Scientist: The target is a DUF4286 domain-containing protein from Bacteroidota, possibly just one domain of it: MIIYNETIIVEETIYDEWLTWMKEVHIPAVMATGLFKSFQILKVIDSPNEGVTSCVQYYTEKLEHINTYFTEHLSGLNAVHQQRYENKFVIFNTLMESVD

The starting binder is a nanobody, numbered sequentially along its chain: QVQLQESGGGLVQPGGSLRLSCAASGFDLFYNQMSWVRQAPEKGLEWVSTIEPGGGSTYYKDSVKGRFTVSRDNAKNTLYLQMNSLKPEDAAQYYCARGAFGVGFGKDLAFDLRGQGTQVTVSS

Predicted starting complex, target first:
């Protein structure tokens, strides 16, 4: 199982609005690509960072789905996120594989 | 072994240009979000620019927008920073880093790899 993880740190003042938009608009758009089997969104407890830290994890069985997502979809989806929340978040990604 | 090696720094006059390079070995830049960060003497690390995996979106610190361009060549596994209209405030040791940084708030440096850096000096 391959896990595409996005760690997203957002300003505290916009977190509730951002989380609603993530659940209602952004994550559904990512899932609509058909490249991921499932997702999970997590909030980090007692993060040392300023702001609120969340992780969104997208699950797929195939590395070629990651290649397709990165080449065909990631730019467009992240541009919408950037345009809406410019200067109010930090994001980084991690590509992981299950070891069990 | 996983490594990042920066090059292309030097001395430039205000208004000048430099192109920094960052050669990656031991991993594919394609799958990784990559950033440029910089450090002036006796200051902390400052985020400059980020490029998403797959050659996607680019992000810039406000003070460098329109002057700096981050890019990569996946075939050469090399990250670039084109720096135009350089100012004395841009003088720093520049590092490429594997990881993400943002603009505006949150000064957390979330990277697991960086190179030794390359020096950019801007003198009048």
């Amino acid at each position: 199982m391959i896990i595409y993880n996005e760690t997203i740190i957002v300003e505290e003042t916009i977190y509730d609005e951002w989380l609603t938009w993530m659940k209602e608009v952004h994550i559904p758009a990512v899932m609509a690509t058909g490249l991921f089997k499932s997702f999970q969104i997590l909030k980090v407890i007692d993060s040392p960072n300023e702001g609120v830290t969340s992780c969104v994890q997208y699950y797929t069985e195939k590395l070629e789905h990651i290649n397709t997502y990165f080449t065909e979809h990631l730019s467009g989806l992240n541009a919408v996120h950037q345009q809406r929340y410019e200067n109010k978040f930090v994001i980084f990604n991690t590509l992981m594989e299950s070891v069990d | 072994q996983v490594q990042l090696q920066e090059s292309g720094g030097g001395l430039v006059q205000p208004g000048g240009s430099l192109r920094l390079s960052c050669a990656a070995s031991g991993f594919d830049l394609f799958y990784n979000q990559m950033s440029w960060v910089r450090q002036a003497p006796e200051k902390g690390l400052e985020w400059v620019s980020t490029i998403e995996p797959g050659g996607g979106s680019t992000y810039y610190k406000d003070s460098v927008k329109g002057r700096f361009t981050v890019s990569r060549d996946n075939a050469k596994n090399t990250l670039y920073l084109q720096m135009n209209s350089l100012k004395p405030e841009d003088a720093a040791q520049y590092y490429c880093a594997r990881g993400a940084f943002g603009v505006g708030f949150g000064k957390d440096l979330a990277f697991d790899l960086r190179g030794q850096g390359t020096q950019v000096t801007v003198s009048s």

Where do they meet?

Colleague: The binder's CDR1 sets F30 and Y31 against a target helix around N67 and F70. CDR2 meets the target's helical F70, L74, N78 and Q82, while CDR3 reaches strands and loops around target I9 and F89. All structures and binding changes here are a model's predictions, not measurements.

Scientist: Each variant builds on the best design so far, the incumbent. What do S57G and D108R do to the start?

Colleague: Predicted affinity is higher, and both carry forward. In CDR3, D108 has no steady contact, whereas arginine lies against target I9 and hydrogen-bonds to N49. Its positive charge may also suit nearby target E50. CDR2 position 57 stays peripheral. Binder F105 gains a backbone hydrogen bond to target N87, while binder P53 loses target N93. Neither change is tested alone.

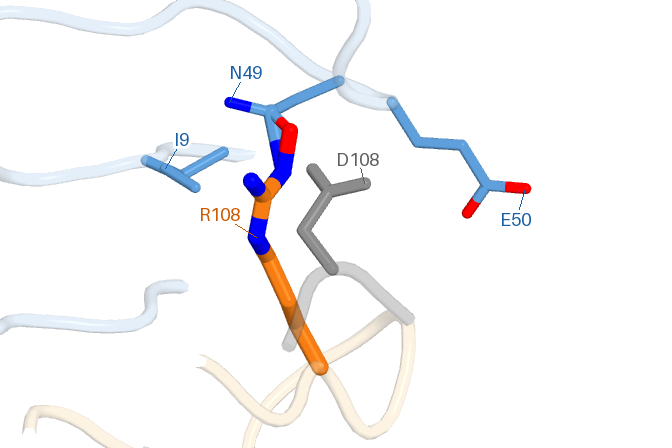
D108R beside target I9, N49 and E50, with the old side chain gray, the new one orange and target residues blue. Only one of the repeated predictions is pictured each time, with dashes for its possible hydrogen bonds; some don't hold up in repeat predictions, and the text doesn't count them.

Scientist: What about Y59F with F105R?

Colleague: That variant is predicted to bind worse and is dropped. Either ring at CDR2 position 59 meets target Q82. Binder F105 nestles among target residues including I9, V10, K88 and F89, but arginine only grazes N87 and loses the backbone bond. This patch probably prefers a hydrophobic side chain.

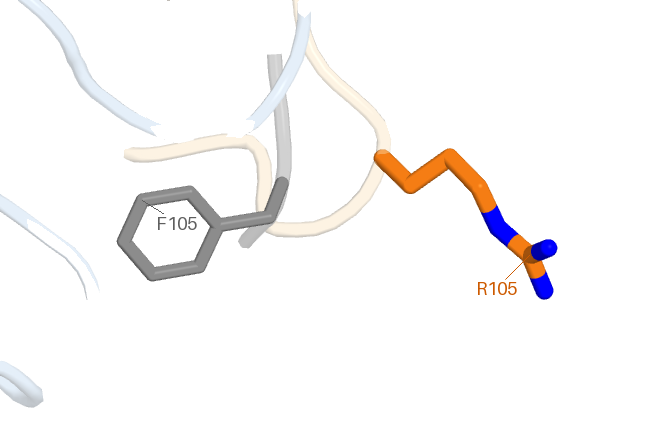
F105R, with the old binder laid onto the new pose and no target residue close enough to draw.

Scientist: And F30A with G54D?

Colleague: Predicted affinity is far lower. In the incumbent, F30 rests against target N67 and F70, and G54 in CDR2 brushes F70. The variant cannot be placed reliably, so losing a ring and putting a charge near F70 are only possible causes.

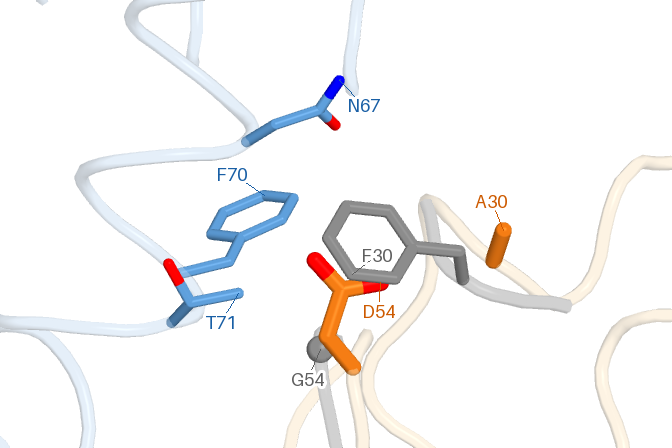
F30A and G54D with target N67, F70 and T71.

Scientist: How do Y59K and R108G fare?

Colleague: Predicted affinity is about the same, and a tie leaves the incumbent in place. Lysine still reaches target Q82, while glycine gives up target I9 and N49. Neither the tyrosine ring nor the arginine seems essential.

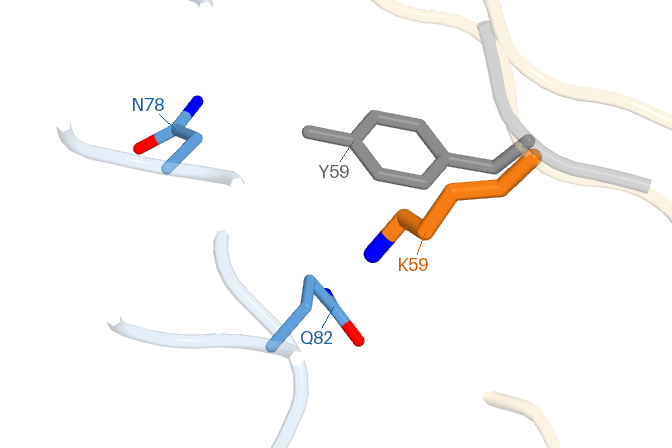
Y59K with target N78 and Q82.

Scientist: Suppose CDR3 takes R108L and A110P?

Colleague: Predicted binding hardly moves. Position 108 loses target I9 and N49, and position 110 loses target F92. Binder L109 now settles against target I9 and V90, which may compensate.

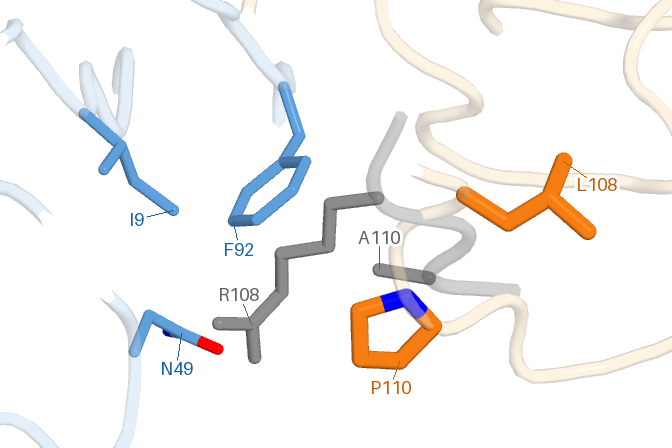
R108L and A110P with target I9, N49 and F92.

Scientist: What comes of F30L and G104M?

Colleague: They are predicted to weaken binding greatly, so the incumbent stays. No reliable pose emerges. Leucine may poorly replace the ring against target F70, or methionine may not fit where CDR3's glycine skims target N87 through V90.

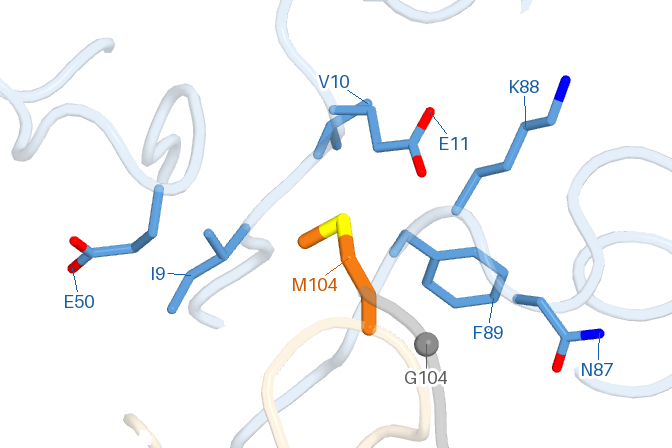
G104M with target residues including N87, K88 and F89.

Scientist: And Y31L with G54L?

Colleague: This variant is predicted to bind far worse and is discarded. Binder Y31 contacts target L63, I66, F70 and L95 and hydrogen-bonds to N67, a bond leucine's side chain cannot make. Bulk at 54 might also crowd target F70, but there is no trustworthy pose to check.

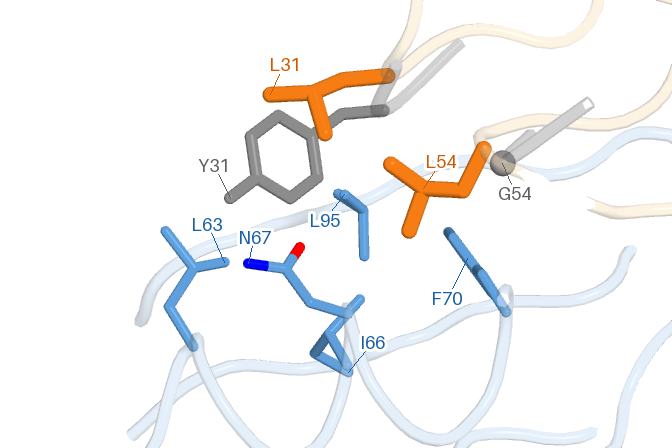
Y31L and G54L with target L63, I66, N67, F70 and L95.

Scientist: What about A100G and F101I in CDR3?

Colleague: Predicted affinity is essentially unchanged. F101 only skirts target V90, I91 and F92, and isoleucine still brushes F92. Position 100 goes from no steady contact to grazing that same residue. There seems to be little packing at stake in this pose.

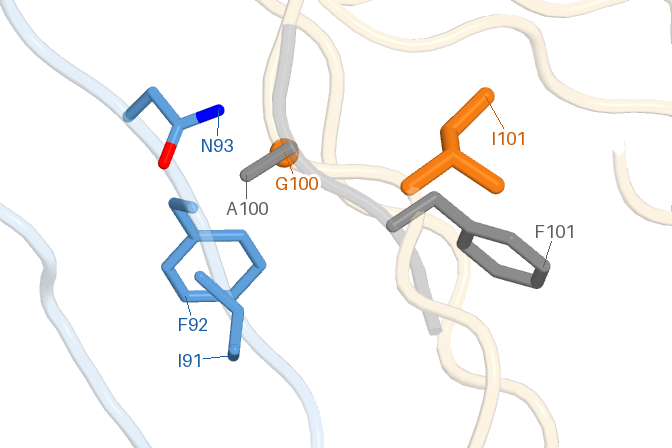
F101I and A100G with target I91, F92 and N93.

Scientist: How does P53A with F101W compare?

Colleague: Predicted affinity is much lower, so neither is kept. CDR2's proline sits against target F70 and L74, whereas alanine retains only F70. Tryptophan loses the light strand contacts, and binder E52 loses its packing against target N78. Proline's rigidity may help shape CDR2, though either change could be responsible.

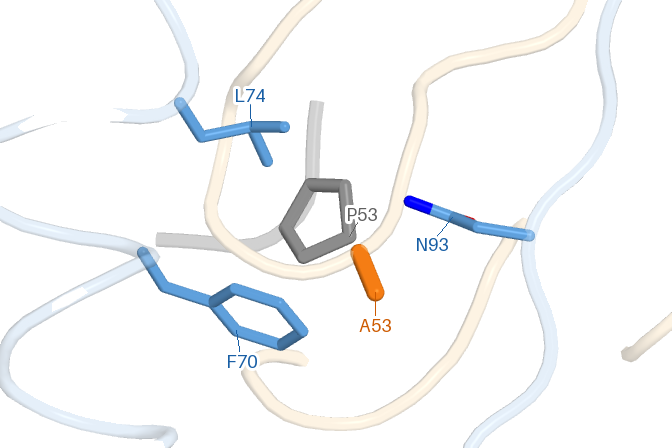
P53A with target F70, L74 and N93.

Scientist: And F30R with A100G?

Colleague: The pair is predicted to weaken binding and is dropped. Arginine only brushes target N67 and F70, where phenylalanine fits closely, while G100 grazes target I91 and F92. Since A100G is tolerated alongside F101I, the lost ring at 30 is the likelier cause.

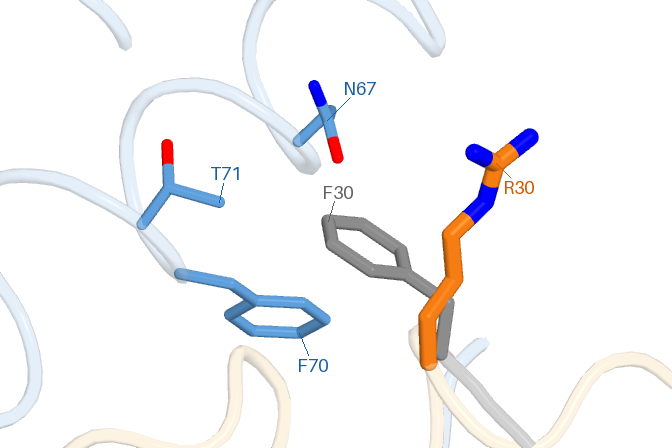
F30R with target N67, F70 and T71.

Scientist: What if F30Q and Y31L come together?

Colleague: Predicted affinity is lower, and the incumbent holds. Glutamine makes only faint contact with target N67 and F70. Leucine keeps target F70 and L95 but loses L63, I66 and the N67 hydrogen bond. The aromatic pair appears to cover this helix more fully.

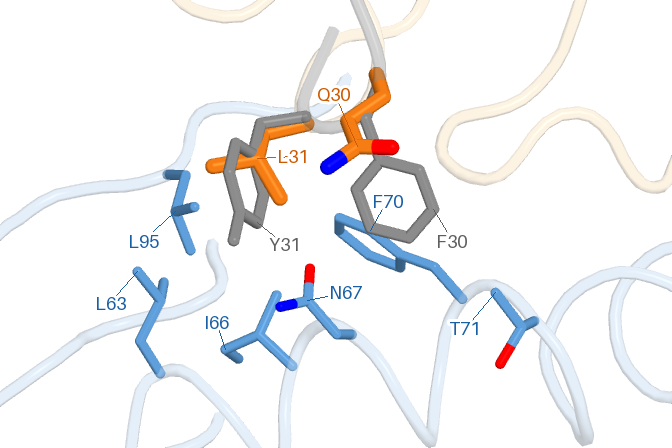
Y31L and F30Q with target L63, I66, N67, F70, T71 and L95.

Scientist: And Y31I with G104L?

Colleague: That variant is predicted to bind much worse and is set aside. Isoleucine lacks the ring and hydroxyl that tyrosine offers the target helix, and leucine adds bulk near the target strand. Without a dependable pose, contacts cannot explain the loss.

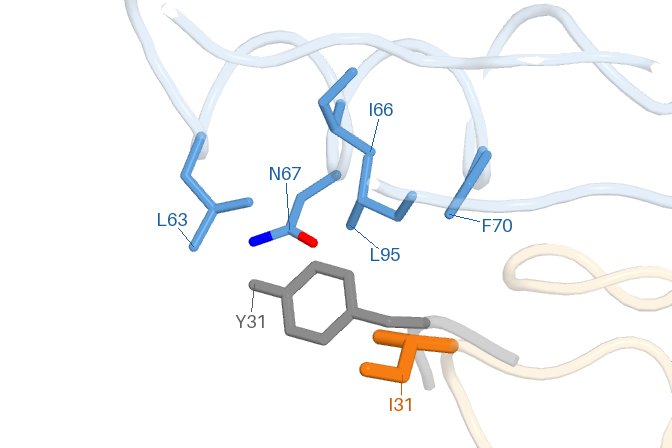
Y31I with target L63, I66, N67, F70 and L95.

Scientist: What do G104H and R108L do?

Colleague: They leave predicted affinity about level. Histidine meets target N87 more closely than glycine does, and leucine keeps only target N49, without the hydrogen bond. Binder F105 loses target V10 and its backbone bond to N87. Gains may offset losses, and position 104 evidently need not be glycine.

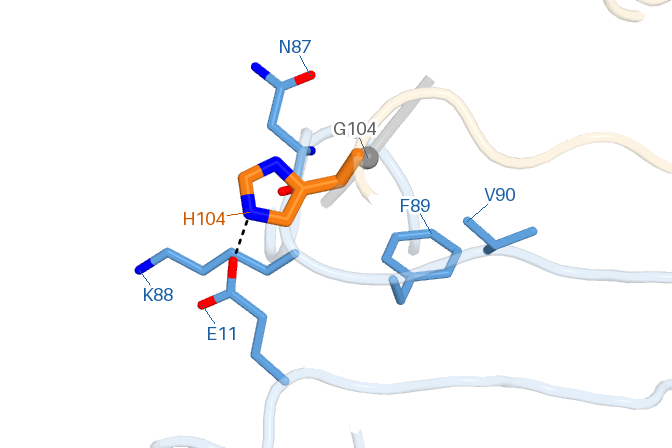
G104H with target E11, N87, K88, F89 and V90.

Scientist: How about Q33Y and T58A?

Colleague: They are predicted to strengthen binding, and this variant becomes the incumbent. In CDR1, Q33 only skims target I91 through N93. Tyrosine lies against N93 and hydrogen-bonds to target N78, bridging strand and helix. That plausibly explains the gain, as CDR2 position 58 has no steady contact either way, but the changes are not separated.

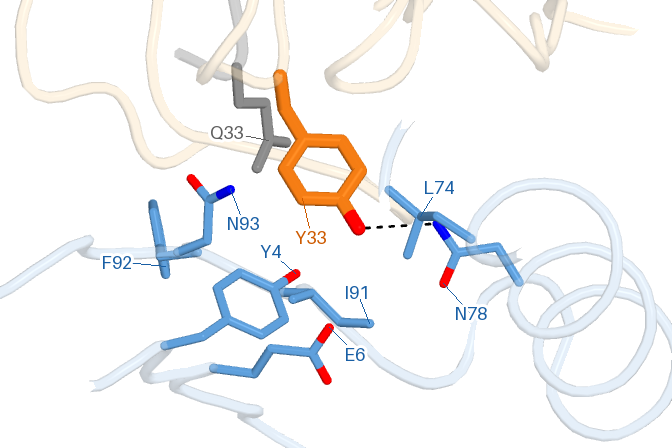
Q33Y with target residues including E6, N78 and N93.

Scientist: From there, what about P53Q and G102M?

Colleague: Predicted affinity is far lower, so both are dropped. Glutamine keeps target F70 and L74, CDR3's methionine turns a light touch on target V90 into packing, and binder A110 loses target F92. These contacts hardly explain so large a drop. Replacing proline and glycine may disturb the loop shapes.

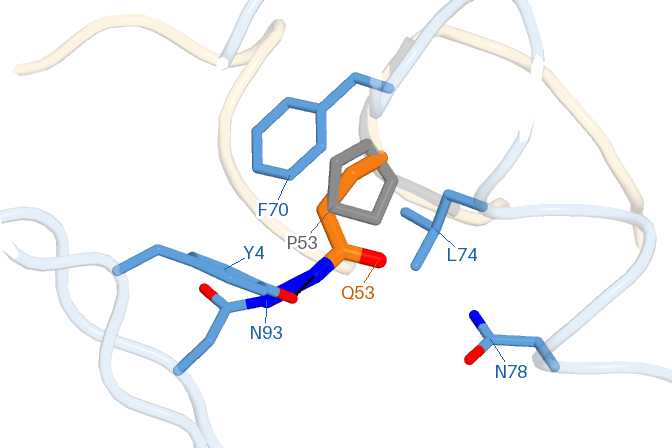
P53Q with target Y4, F70, L74, N78 and N93.

Scientist: And F101G with F105I?

Colleague: Predicted binding is comparable. In this incumbent, F101 lies against target F89 and I91 and makes a backbone bond to I91, while glycine merely grazes V90. Isoleucine at 105 covers less but retains target I9, E11, K88 and F89. Binder Y33 gains packing against target I91 and F92, perhaps making up the difference.

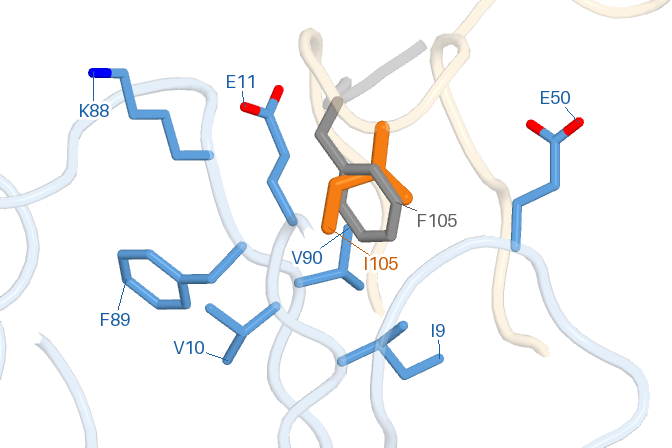
F105I with target residues including I9, E11, K88 and F89.

Scientist: What happens with F105L and R108S?

Colleague: There is no clear shift in predicted affinity. Leucine keeps only target I9 and E11, and serine loses arginine's faint contact with target E50. A smaller hydrophobic side chain seems sufficient at 105.

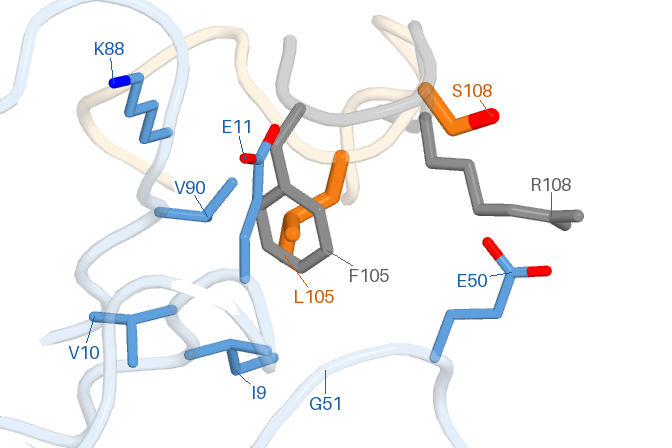
F105L and R108S with target residues including I9, E11 and E50.

Scientist: And A100G with V103G?

Colleague: This variant is predicted to bind better and takes over as incumbent. Position 100 goes from light strand contact to a backbone hydrogen bond with target I91, while 103 remains marginal near target F89. Binder Y33 gains a hydrogen bond to target E6, and binder A110 meets target V90. Glycines may let CDR3 settle along the strand, but A100G brings no gain in its earlier pairings, so it cannot take sole credit.

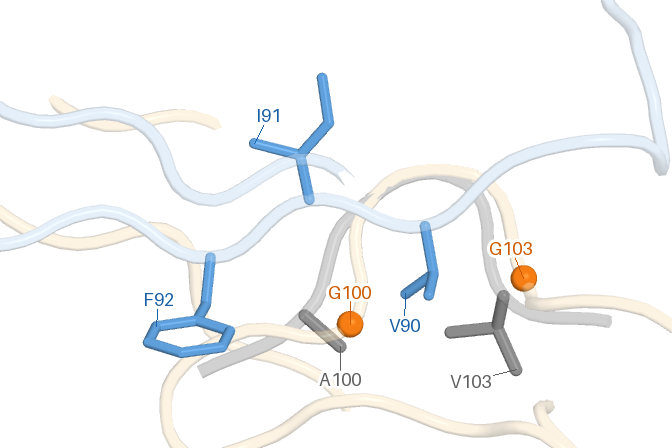
A100G and V103G with target V90, I91 and F92.

Scientist: What about P53M and F101R?

Colleague: They are predicted to weaken binding sharply and are not kept. Methionine adds target Y4 and N93 to proline's contacts. Arginine gains a hydrogen bond to target Q82 and loses packing against I91, though its backbone bond survives. The bonds from binder Y33 to target E6 and binder G100 to target I91 disappear. Extra contacts may come at the cost of loop geometry.

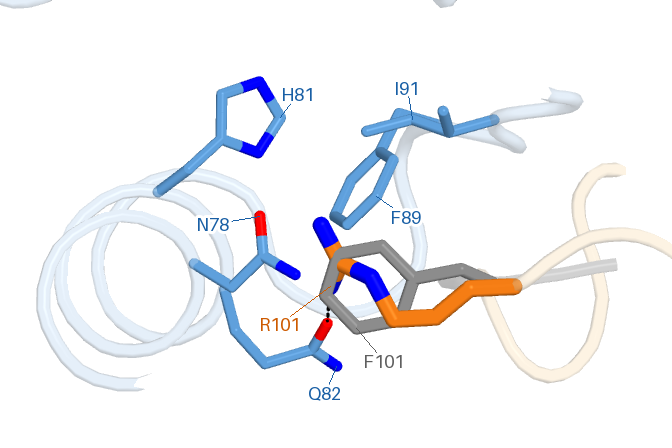
F101R with target N78, H81, Q82, F89 and I91.

Scientist: Which design is best overall?

Colleague: The one carrying Q33Y, S57G, T58A, A100G, V103G and D108R. Its predicted affinity is far higher than the start's, with moderate confidence in the modelled interface. Its sequence is: QVQLQESGGGLVQPGGSLRLSCAASGFDLFYNYMSWVRQAPEKGLEWVSTIEPGGGGAYYKDSVKGRFTVSRDNAKNTLYLQMNSLKPEDAAQYYCARGGFGGGFGKRLAFDLRGQGTQVTVSS

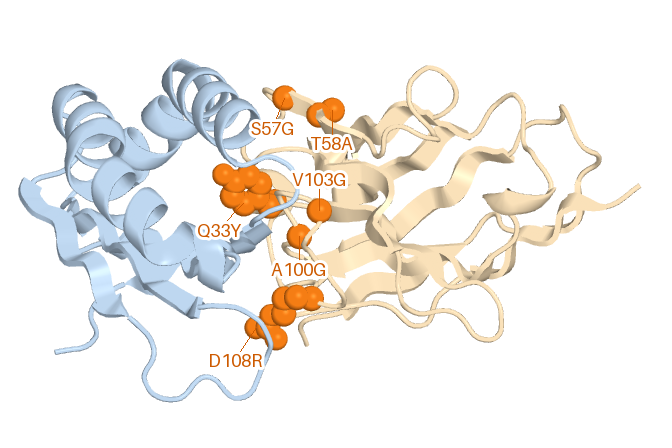
The final complex, with the target pale blue, the binder pale orange and side chains that differ from the start as orange spheres.

Scientist: So what does this target want from a binder?

Colleague: The predictions favor aromatic F30 and Y31 against the target helix, Y33 hydrogen-bonding to target E6 and N78, and proline at 53 against target F70 and L74. They favor a glycine-rich CDR3 whose backbone at 100, 101 and 104 bonds to the target strand at I91 and F89, plus a hydrophobic side chain at 105 near target I9. Binder positions 59 and 108 tolerate variety.

They argue against losing the rings at 30 and 31, replacing P53 or G54, or placing arginine at 105, tryptophan or arginine at 101, or methionine or leucine at 104. Because the changes all come in pairs, each single-position preference remains an inference.